# A minibinder against a type VI secretion protein

The target is a type VI secretion protein from Burkholderiaceae, and the binder is a helical miniprotein of 63 residues. All structures and changes in binding described here come from computation, not experiment.

Target sequence: MTDFARKLATWCLTACIAASLGGCAMPSVLSFKGDKVKWDAMAFSASDDVNNNSPVAVDVVFVTDEAMLARIAELPASKWFAGRADLVSTFPKSIGYRSWEFVPGQHLDVPGDTFDRPRVAAAFVFANYAGPGAHRVRIEQFSGRLAVQLDDNTLSVSAVK

Starting binder: QRPVNLDELTEEDREIIRALQKEYQALKKLAEETGDPEIEEAKEATPKKIKDFYKERFPDNFN

Co-folded model of the target and the binder:
Amino acid sequence: MTDFARKLATWCLTACIAASLGGCAMPSVLSFKGDKVKWDAMAFSASDDVNNNSPVAVDVVFVTDEAMLARIAELPASKWFAGRADLVSTFPKSIGYRSWEFVPGQHLDVPGDTFDRPRVAAAFVFANYAGPGAHRVRIEQFSGRLAVQLDDNTLSVSAVK
Amino acid sequence: QRPVNLDELTEEDREIIRALQKEYQALKKLAEETGDPEIEEAKEATPKKIKDFYKERFPDNFN
């Protein structure tokens, strides 16, 4: 009785482990190559009261490996802007960015070709607000048209339909 | 549209912008303290004045 129940539990545990391993291998291999950035365009809009009625710097940041992603994913914009020059100088193949400054009420359409269609582990938008907050948004969509809205102290990114 | 080149602002331009920003903060504080809809309206008009100042200096960057 106890020997049979023990052997049955061992087979069930073994089968679950094997099924888990078989199910996970394919996605890991595909995700290693990253995502190709294929945006058609990115539109930036700054509200009339953006950043306490002040210009705001905005960086679109491309991260190409998982180690750099771990460094950037929890970084507030204030630390990104303070350290970006040193970071890109030290790790030029792991991270890059394109930078703009927007004045209150400005709108800018950026063609997708501007970003050179890199293959990335992740992409982020950072906005250099003076006010508190992380001011970082991770971009989850790598095709179509995106909109970046810069409000008083809030940064948002959405798909444009 | 072109990126804005903020280095083209003169110190006189920056002083005008700073004065408008200071006015906005004073109106914001007063609106919070009083709840007066006329003060709120004046507060909301100030960002438009600042935008118009930038638009006058950088007309090619606005539609």

The site on the target has two neighbouring parts. One is a largely polar loop carrying Asp48, Asp49, Asn52, Asn53, Ser54 and Pro55. The other runs from Trp100 to Leu108, with strands flanking a loop at Val103 and Pro104. Every substitution is in the binder, and each mutant is compared with its parent, the best design up to that point.

## Val4Tyr and Tyr54Leu

Together, Val4Tyr and Tyr54Leu are predicted to impair binding. In the parent, Val4 touches the target's Val103, while Tyr54, on the second helix, covers Pro55, Val103 and Pro104. The mutant cannot be placed reliably on the target. Leucine may be too small to replace the ring, although the added bulk at position 4 could also be responsible.

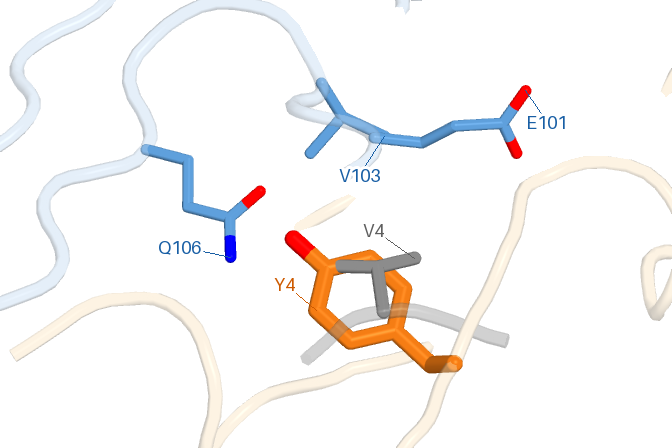
Val4Tyr, overlaid on the parent's pose near the target's Glu101, Val103 and Gln106, with the old side chain gray, the new one orange and target residues blue. In every panel, a dashed line is a polar contact in that particular model; a bond that most other predictions lack is treated as absent in the text.

## Lys51His

Lys51His is a poorer predicted binder. The lysine forms a salt bridge with the target's Asp48 and lies against Pro104 and Gly105. Histidine is shorter and mostly uncharged at neutral pH, which may explain why no dependable pose emerges. The starting design remains the parent.

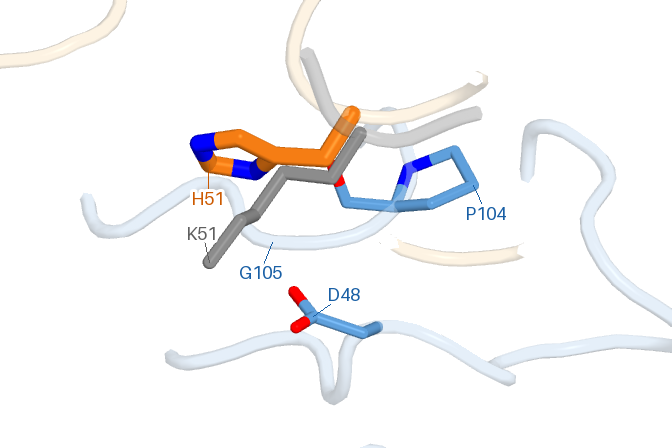
Lys51His beside the target's Asp48, Pro104 and Gly105.

## Asn61Ala

Asn61Ala is predicted to improve binding and is carried forward. Asparagine only grazes the target's Gln106 and His107, whereas alanine settles against Gln106. A methyl group probably fits more closely here, without the cost of stripping water from an amide.

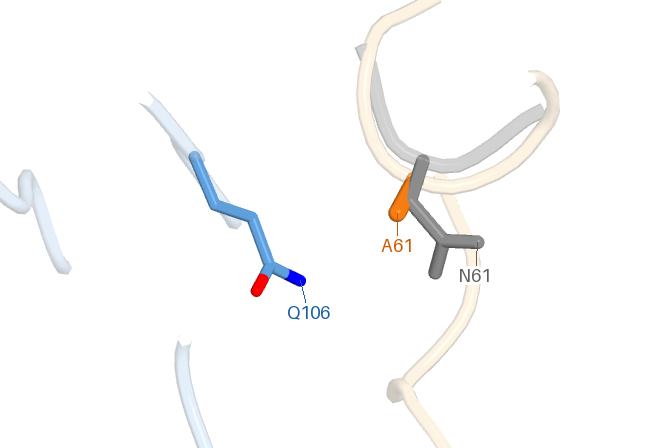
Asn61Ala next to the target's Gln106.

## Arg2Lys and Ala19Gly

The mutant carrying Arg2Lys and Ala19Gly is predicted to bind better and becomes the parent. Position 2 brushes the target's Gln106 and Leu108 with either side chain, and position 19, in the first helix, makes no lasting contact. The contacts do not explain the gain.

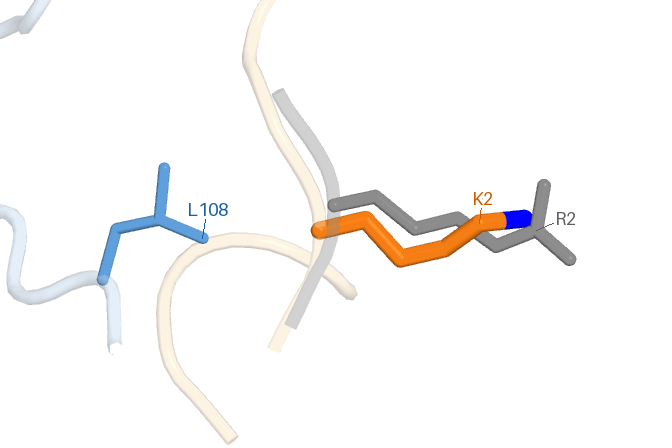
Arg2Lys near the target's Leu108.

## Gln25Arg and Pro47Met

Gln25Arg with Pro47Met gives a much better predicted binder, and both are kept. Arginine packs against the target's Asn52, which glutamine only skims in the parent. Proline rests on the target's Asn53, while the longer methionine lies along Asp48 and Asp49.

Elsewhere, the binder's Tyr24 now meets Asn52 and Asn53, and its Lys28 donates a hydrogen bond to Asn52, although its Gln21 loses one to Ser54. Fuller coverage of the polar loop plausibly underlies the gain, but neither substitution can be credited alone.

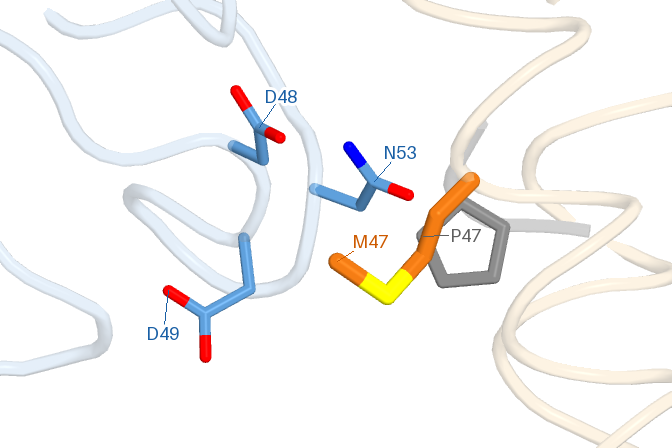
Pro47Met with the target's Asp48, Asp49 and Asn53.

## Gln21Asn and Ala61Pro

Combining Gln21Asn and Ala61Pro is predicted to be strongly deleterious. In the parent, Gln21 lightly touches the target's Asn53, Ser54 and Pro55, and Ala61 sits on Gln106. The mutant's placement is uncertain. Either the shorter amide or proline's restriction of the C-terminal backbone could be the cause.

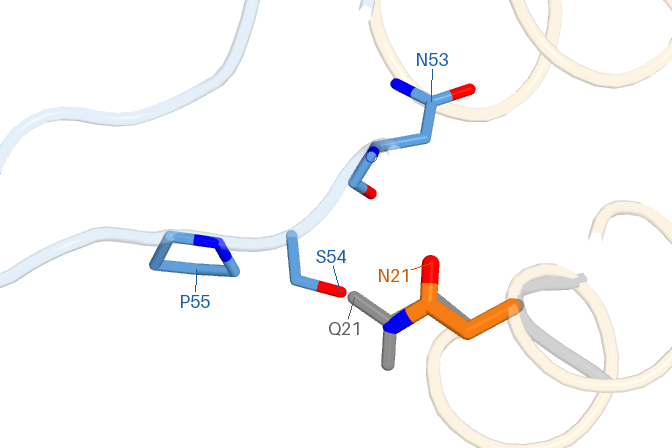
Gln21Asn, overlaid on the parent's pose by the target's Asn53, Ser54 and Pro55.

## Met47Tyr and Phe62Ser

With Met47Tyr and Phe62Ser, the design is predicted to bind far worse, and it has no trustworthy pose. A rigid ring replaces the flexible chain beside the target's Asp48 and Asp49. Serine, meanwhile, probably leaves bare much of the surface that Phe62 covers on the target's Val103, Gly105 and Gln106.

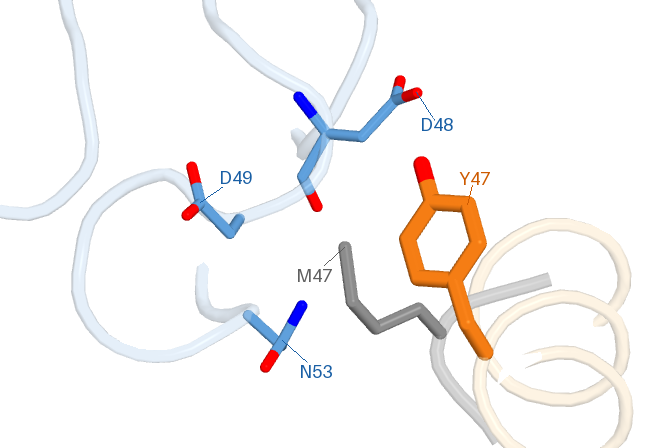
Met47Tyr near the target's Asp48, Asp49 and Asn53.

## Ile50His and Phe62Val

Ile50His and Phe62Val together are predicted to impair binding severely. Histidine keeps isoleucine's contact with the target's Asn53 and adds hydrogen bonds to its backbone and side chain. Valine, however, gives up phenylalanine's packing and hardly reaches Val103 and Pro104. The binder's Lys51 also stops packing on Asp48, and its Tyr54 on Pro55. The new hydrogen bonds apparently cannot offset these losses.

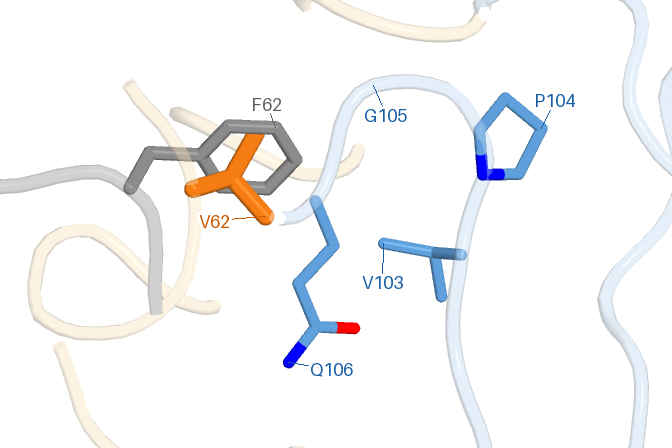
Phe62Val facing the target's Val103, Pro104, Gly105 and Gln106.

## Met47Gln and Ile50Phe

The Met47Gln and Ile50Phe mutant is a far poorer predicted binder. Glutamine hydrogen-bonds to the target's Asn53 and the Asp48 backbone but lacks methionine's contact with Asp49. Phenylalanine, like isoleucine, rests on Asn53. Further hydrogen bonds appear elsewhere, yet the binder's Pro3 leaves the target's Trp100 and Leu108, and its Tyr24 leaves Asn52. Polar contacts again seem a poor exchange for close packing.

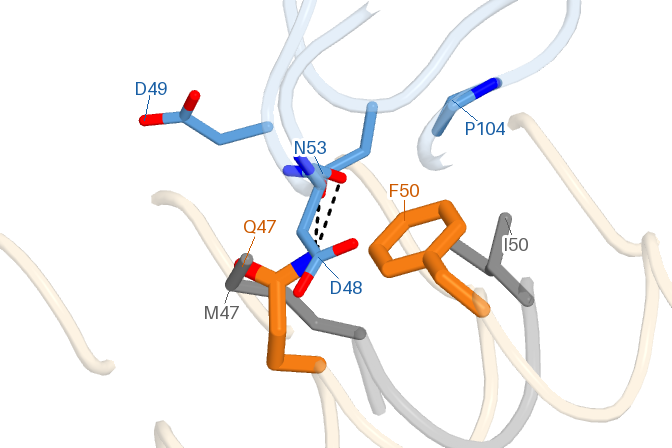
Met47Gln and Ile50Phe among the target's Asp48, Asp49, Asn53 and Pro104.

## Pro3Val and Val4Lys

Pro3Val with Val4Lys is predicted to bind much worse. In the parent, Pro3 lies against the target's Trp100 and Leu108, and Val4 against Val103. The new valine only skims Glu101, Val103 and Gln106, and the lysine finds no stable partner. The pose shifts, with the binder's Gln21 and Tyr54 gaining hydrogen bonds while its Tyr24 and Lys28 release Asn52. The nonpolar N-terminal residues may therefore help to position the whole binder.

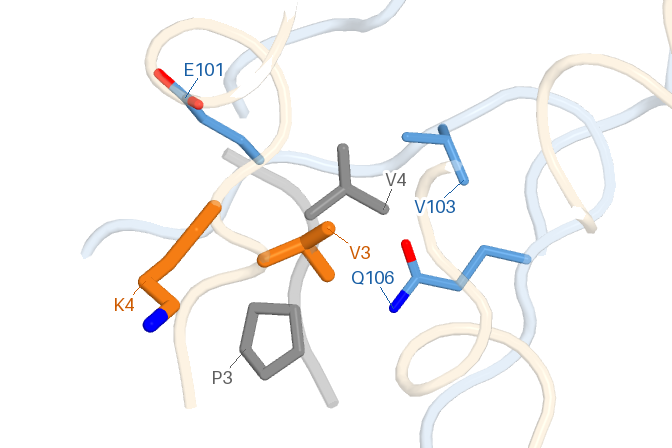
Pro3Val and Val4Lys near the target's Glu101, Val103 and Gln106, with the parent overlaid on the new pose.

## Gln1Gly and Ile50Val

The pairing of Gln1Gly and Ile50Val is predicted to be beneficial, and this mutant becomes the parent. Glycine gives up glutamine's hydrogen bond to the target's Asp109 backbone and most of its contact with His107 and Leu108, but the backbone of the binder's Lys2 now bonds to Gln106. Valine retains isoleucine's contact with Asn53 and adds Pro104. The smaller side chains may permit closer seating, though their contributions cannot be separated.

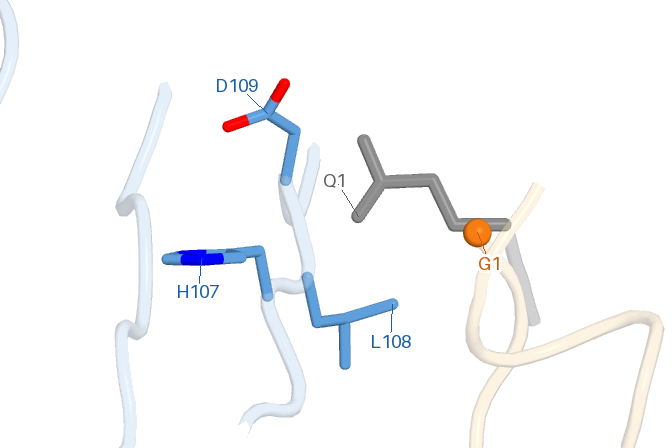
Gln1Gly beside the target's His107, Leu108 and Asp109.

## Gln21Pro

Gln21Pro is predicted to be highly deleterious. Proline packs on the target's Asn53, where glutamine makes only glancing contact, and some contacts form elsewhere. However, the binder's Tyr24 and Lys28 lose Asn52, and its Met47 loses Asp49. Proline lacks the backbone NH needed for helical hydrogen bonding, so it probably distorts the helix that presents Tyr24 and Lys28.

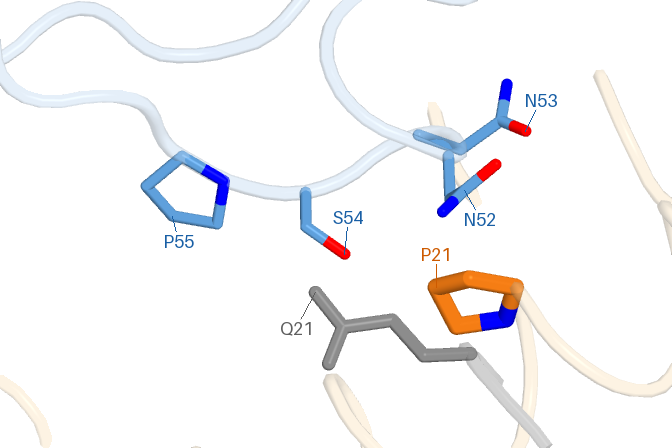
Gln21Pro by the target's Asn52, Asn53, Ser54 and Pro55.

## Leu6Trp and Gln21Asn

Leu6Trp combined with Gln21Asn yields a much poorer predicted binder. Leucine packs on the target's Pro55 and Glu101, whereas tryptophan packs on Pro55 and bonds to Glu101 through its backbone. Asparagine approaches more closely than glutamine, meeting Asn53 and hydrogen-bonding to the Asn52 backbone. Despite these and other new contacts, the binder's Tyr24 and Lys28 again lose Asn52, and its Val50 leaves Pro104. Either substitution might disturb the fit.

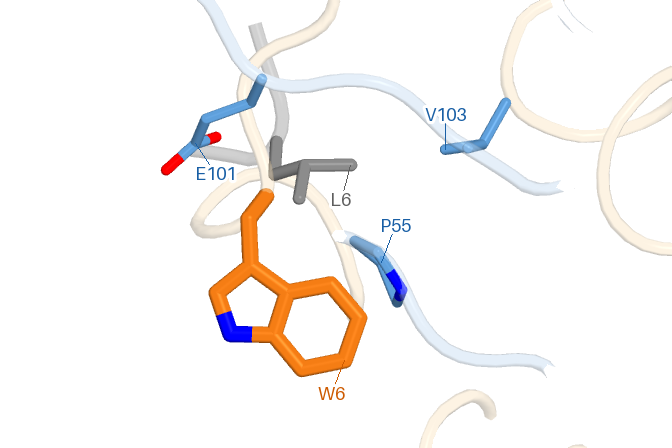
Leu6Trp near the target's Pro55, Glu101 and Val103.

## Tyr54Gln and Phe62Gly

Tyr54Gln and Phe62Gly are jointly predicted to impair binding greatly, leaving no credible pose. In the parent, the aromatic rings share the target's Val103 and between them cover Pro55, Pro104, Gly105 and Gln106. Glutamine and glycine probably offer too little nonpolar surface to replace them.

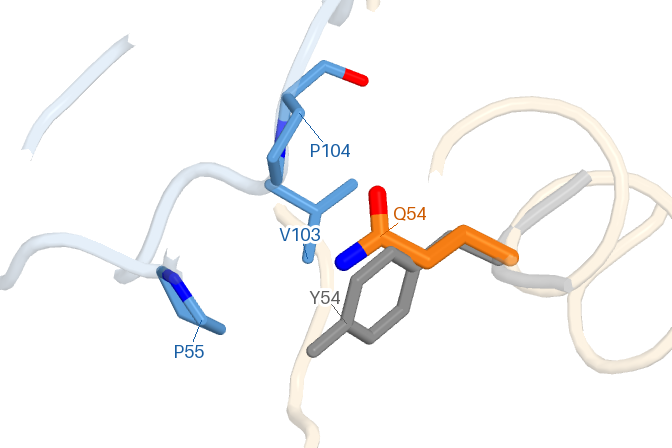
Tyr54Gln, overlaid on the parent's pose at the target's Pro55, Val103 and Pro104.

## Val4Arg and Ala61Ser

The design bearing Val4Arg and Ala61Ser is predicted to bind far worse. Valine packs on the target's Glu101 in this parent, and arginine, despite its complementary charge, bonds to that residue only through the backbone. Serine preserves alanine's contact with Gln106. The pose moves, and the binder's Lys2, Pro3 and Leu6 lose contacts with Gln106, Leu108 and Glu101, respectively. This points to a disturbed N-terminus, without clearing the serine.

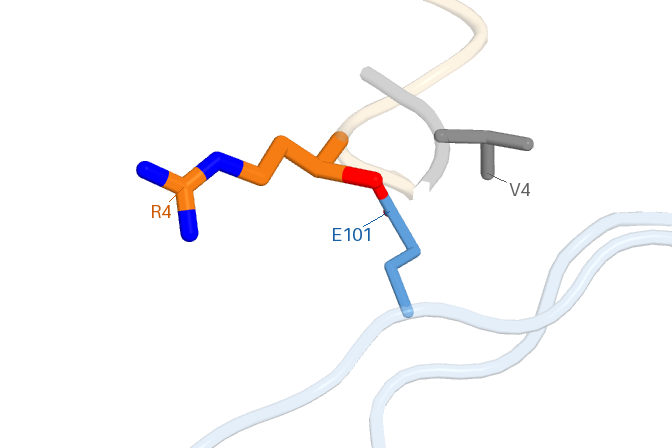
Val4Arg and the target's Glu101, with the parent overlaid on the new pose.

## Phe62Leu

Phe62Leu is predicted to bind worse. Leucine still reaches the target's Val103, Gly105 and Gln106, but the binder's Val50, Lys51 and Ala61 lose their packing on Pro104, Gly105 and Gln106, respectively. Hydrophobicity alone thus seems insufficient, and the broad, flat ring may help to seat the surrounding residues.

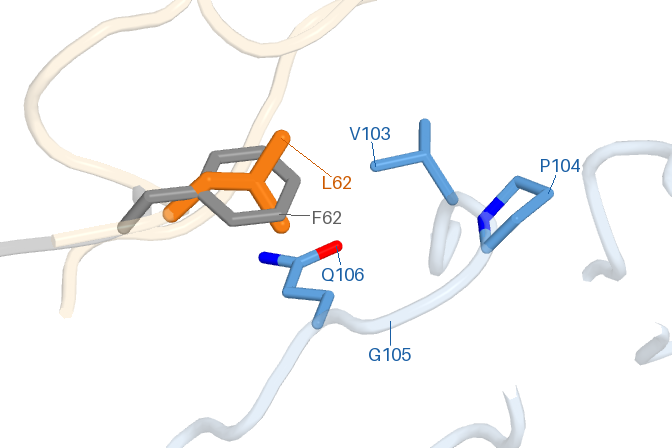
Phe62Leu against the target's Val103, Pro104, Gly105 and Gln106.

## Glu8Thr and Arg25Asn

Glu8Thr with Arg25Asn is predicted to be about neutral, so the parent is retained. Position 8 has no persistent target contact in either design. Asparagine hydrogen-bonds to the target's Asn52, which arginine only brushes in this parent, and the binder's Met47 gains contact with Asn53. Arginine at position 25 therefore appears replaceable.

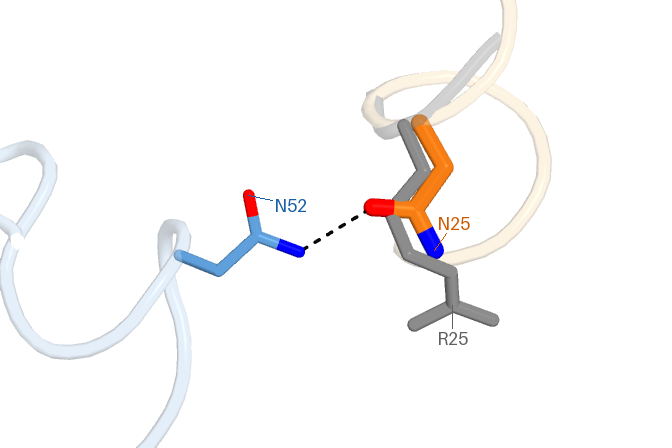
Arg25Asn beside the target's Asn52.

## The resulting design

The best design carries Gln1Gly, Arg2Lys, Ala19Gly, Gln25Arg, Pro47Met, Ile50Val and Asn61Ala. It is a far better predicted binder than the starting design, and its interface is modelled with confidence.

Final binder: GKPVNLDELTEEDREIIRGLQKEYRALKKLAEETGDPEIEEAKEATMKKVKDFYKERFPDAFN

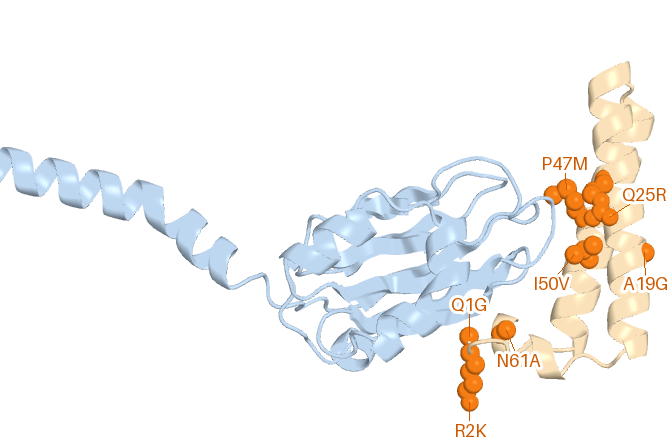
The final complex, with the target pale blue, the binder pale orange and side chains that differ from the start as orange spheres.

## What the target asks of a binder

The predictions favor aromatic cover around the target's Val103, supplied by the binder's Tyr54 and Phe62, with a small alanine at position 61 against Gln106. They also favor a compact, nonpolar N-terminal segment, with Pro3 on the target's Trp100 and Leu108, Val4 on Glu101, and Leu6 on Pro55 and Glu101.

At the polar loop, the favored binder places Lys51 in a salt bridge with the target's Asp48, flexible Met47 along Asp48 and Asp49, and small Val50 against Asn53 and Pro104. Its first helix retains Gln21 and presents Tyr24 and Lys28 to the target's Asn52, with Lys28 also pairing with Asp152.

Single substitutions argue against histidine at position 51, proline at 21 and leucine at 62. Paired substitutions give less certain warnings against losing the ring at 54, enlarging position 50, or putting bulky or charged side chains at 4. Above all, the predictions disfavor gaining hydrogen bonds at the expense of packing across both parts of the site.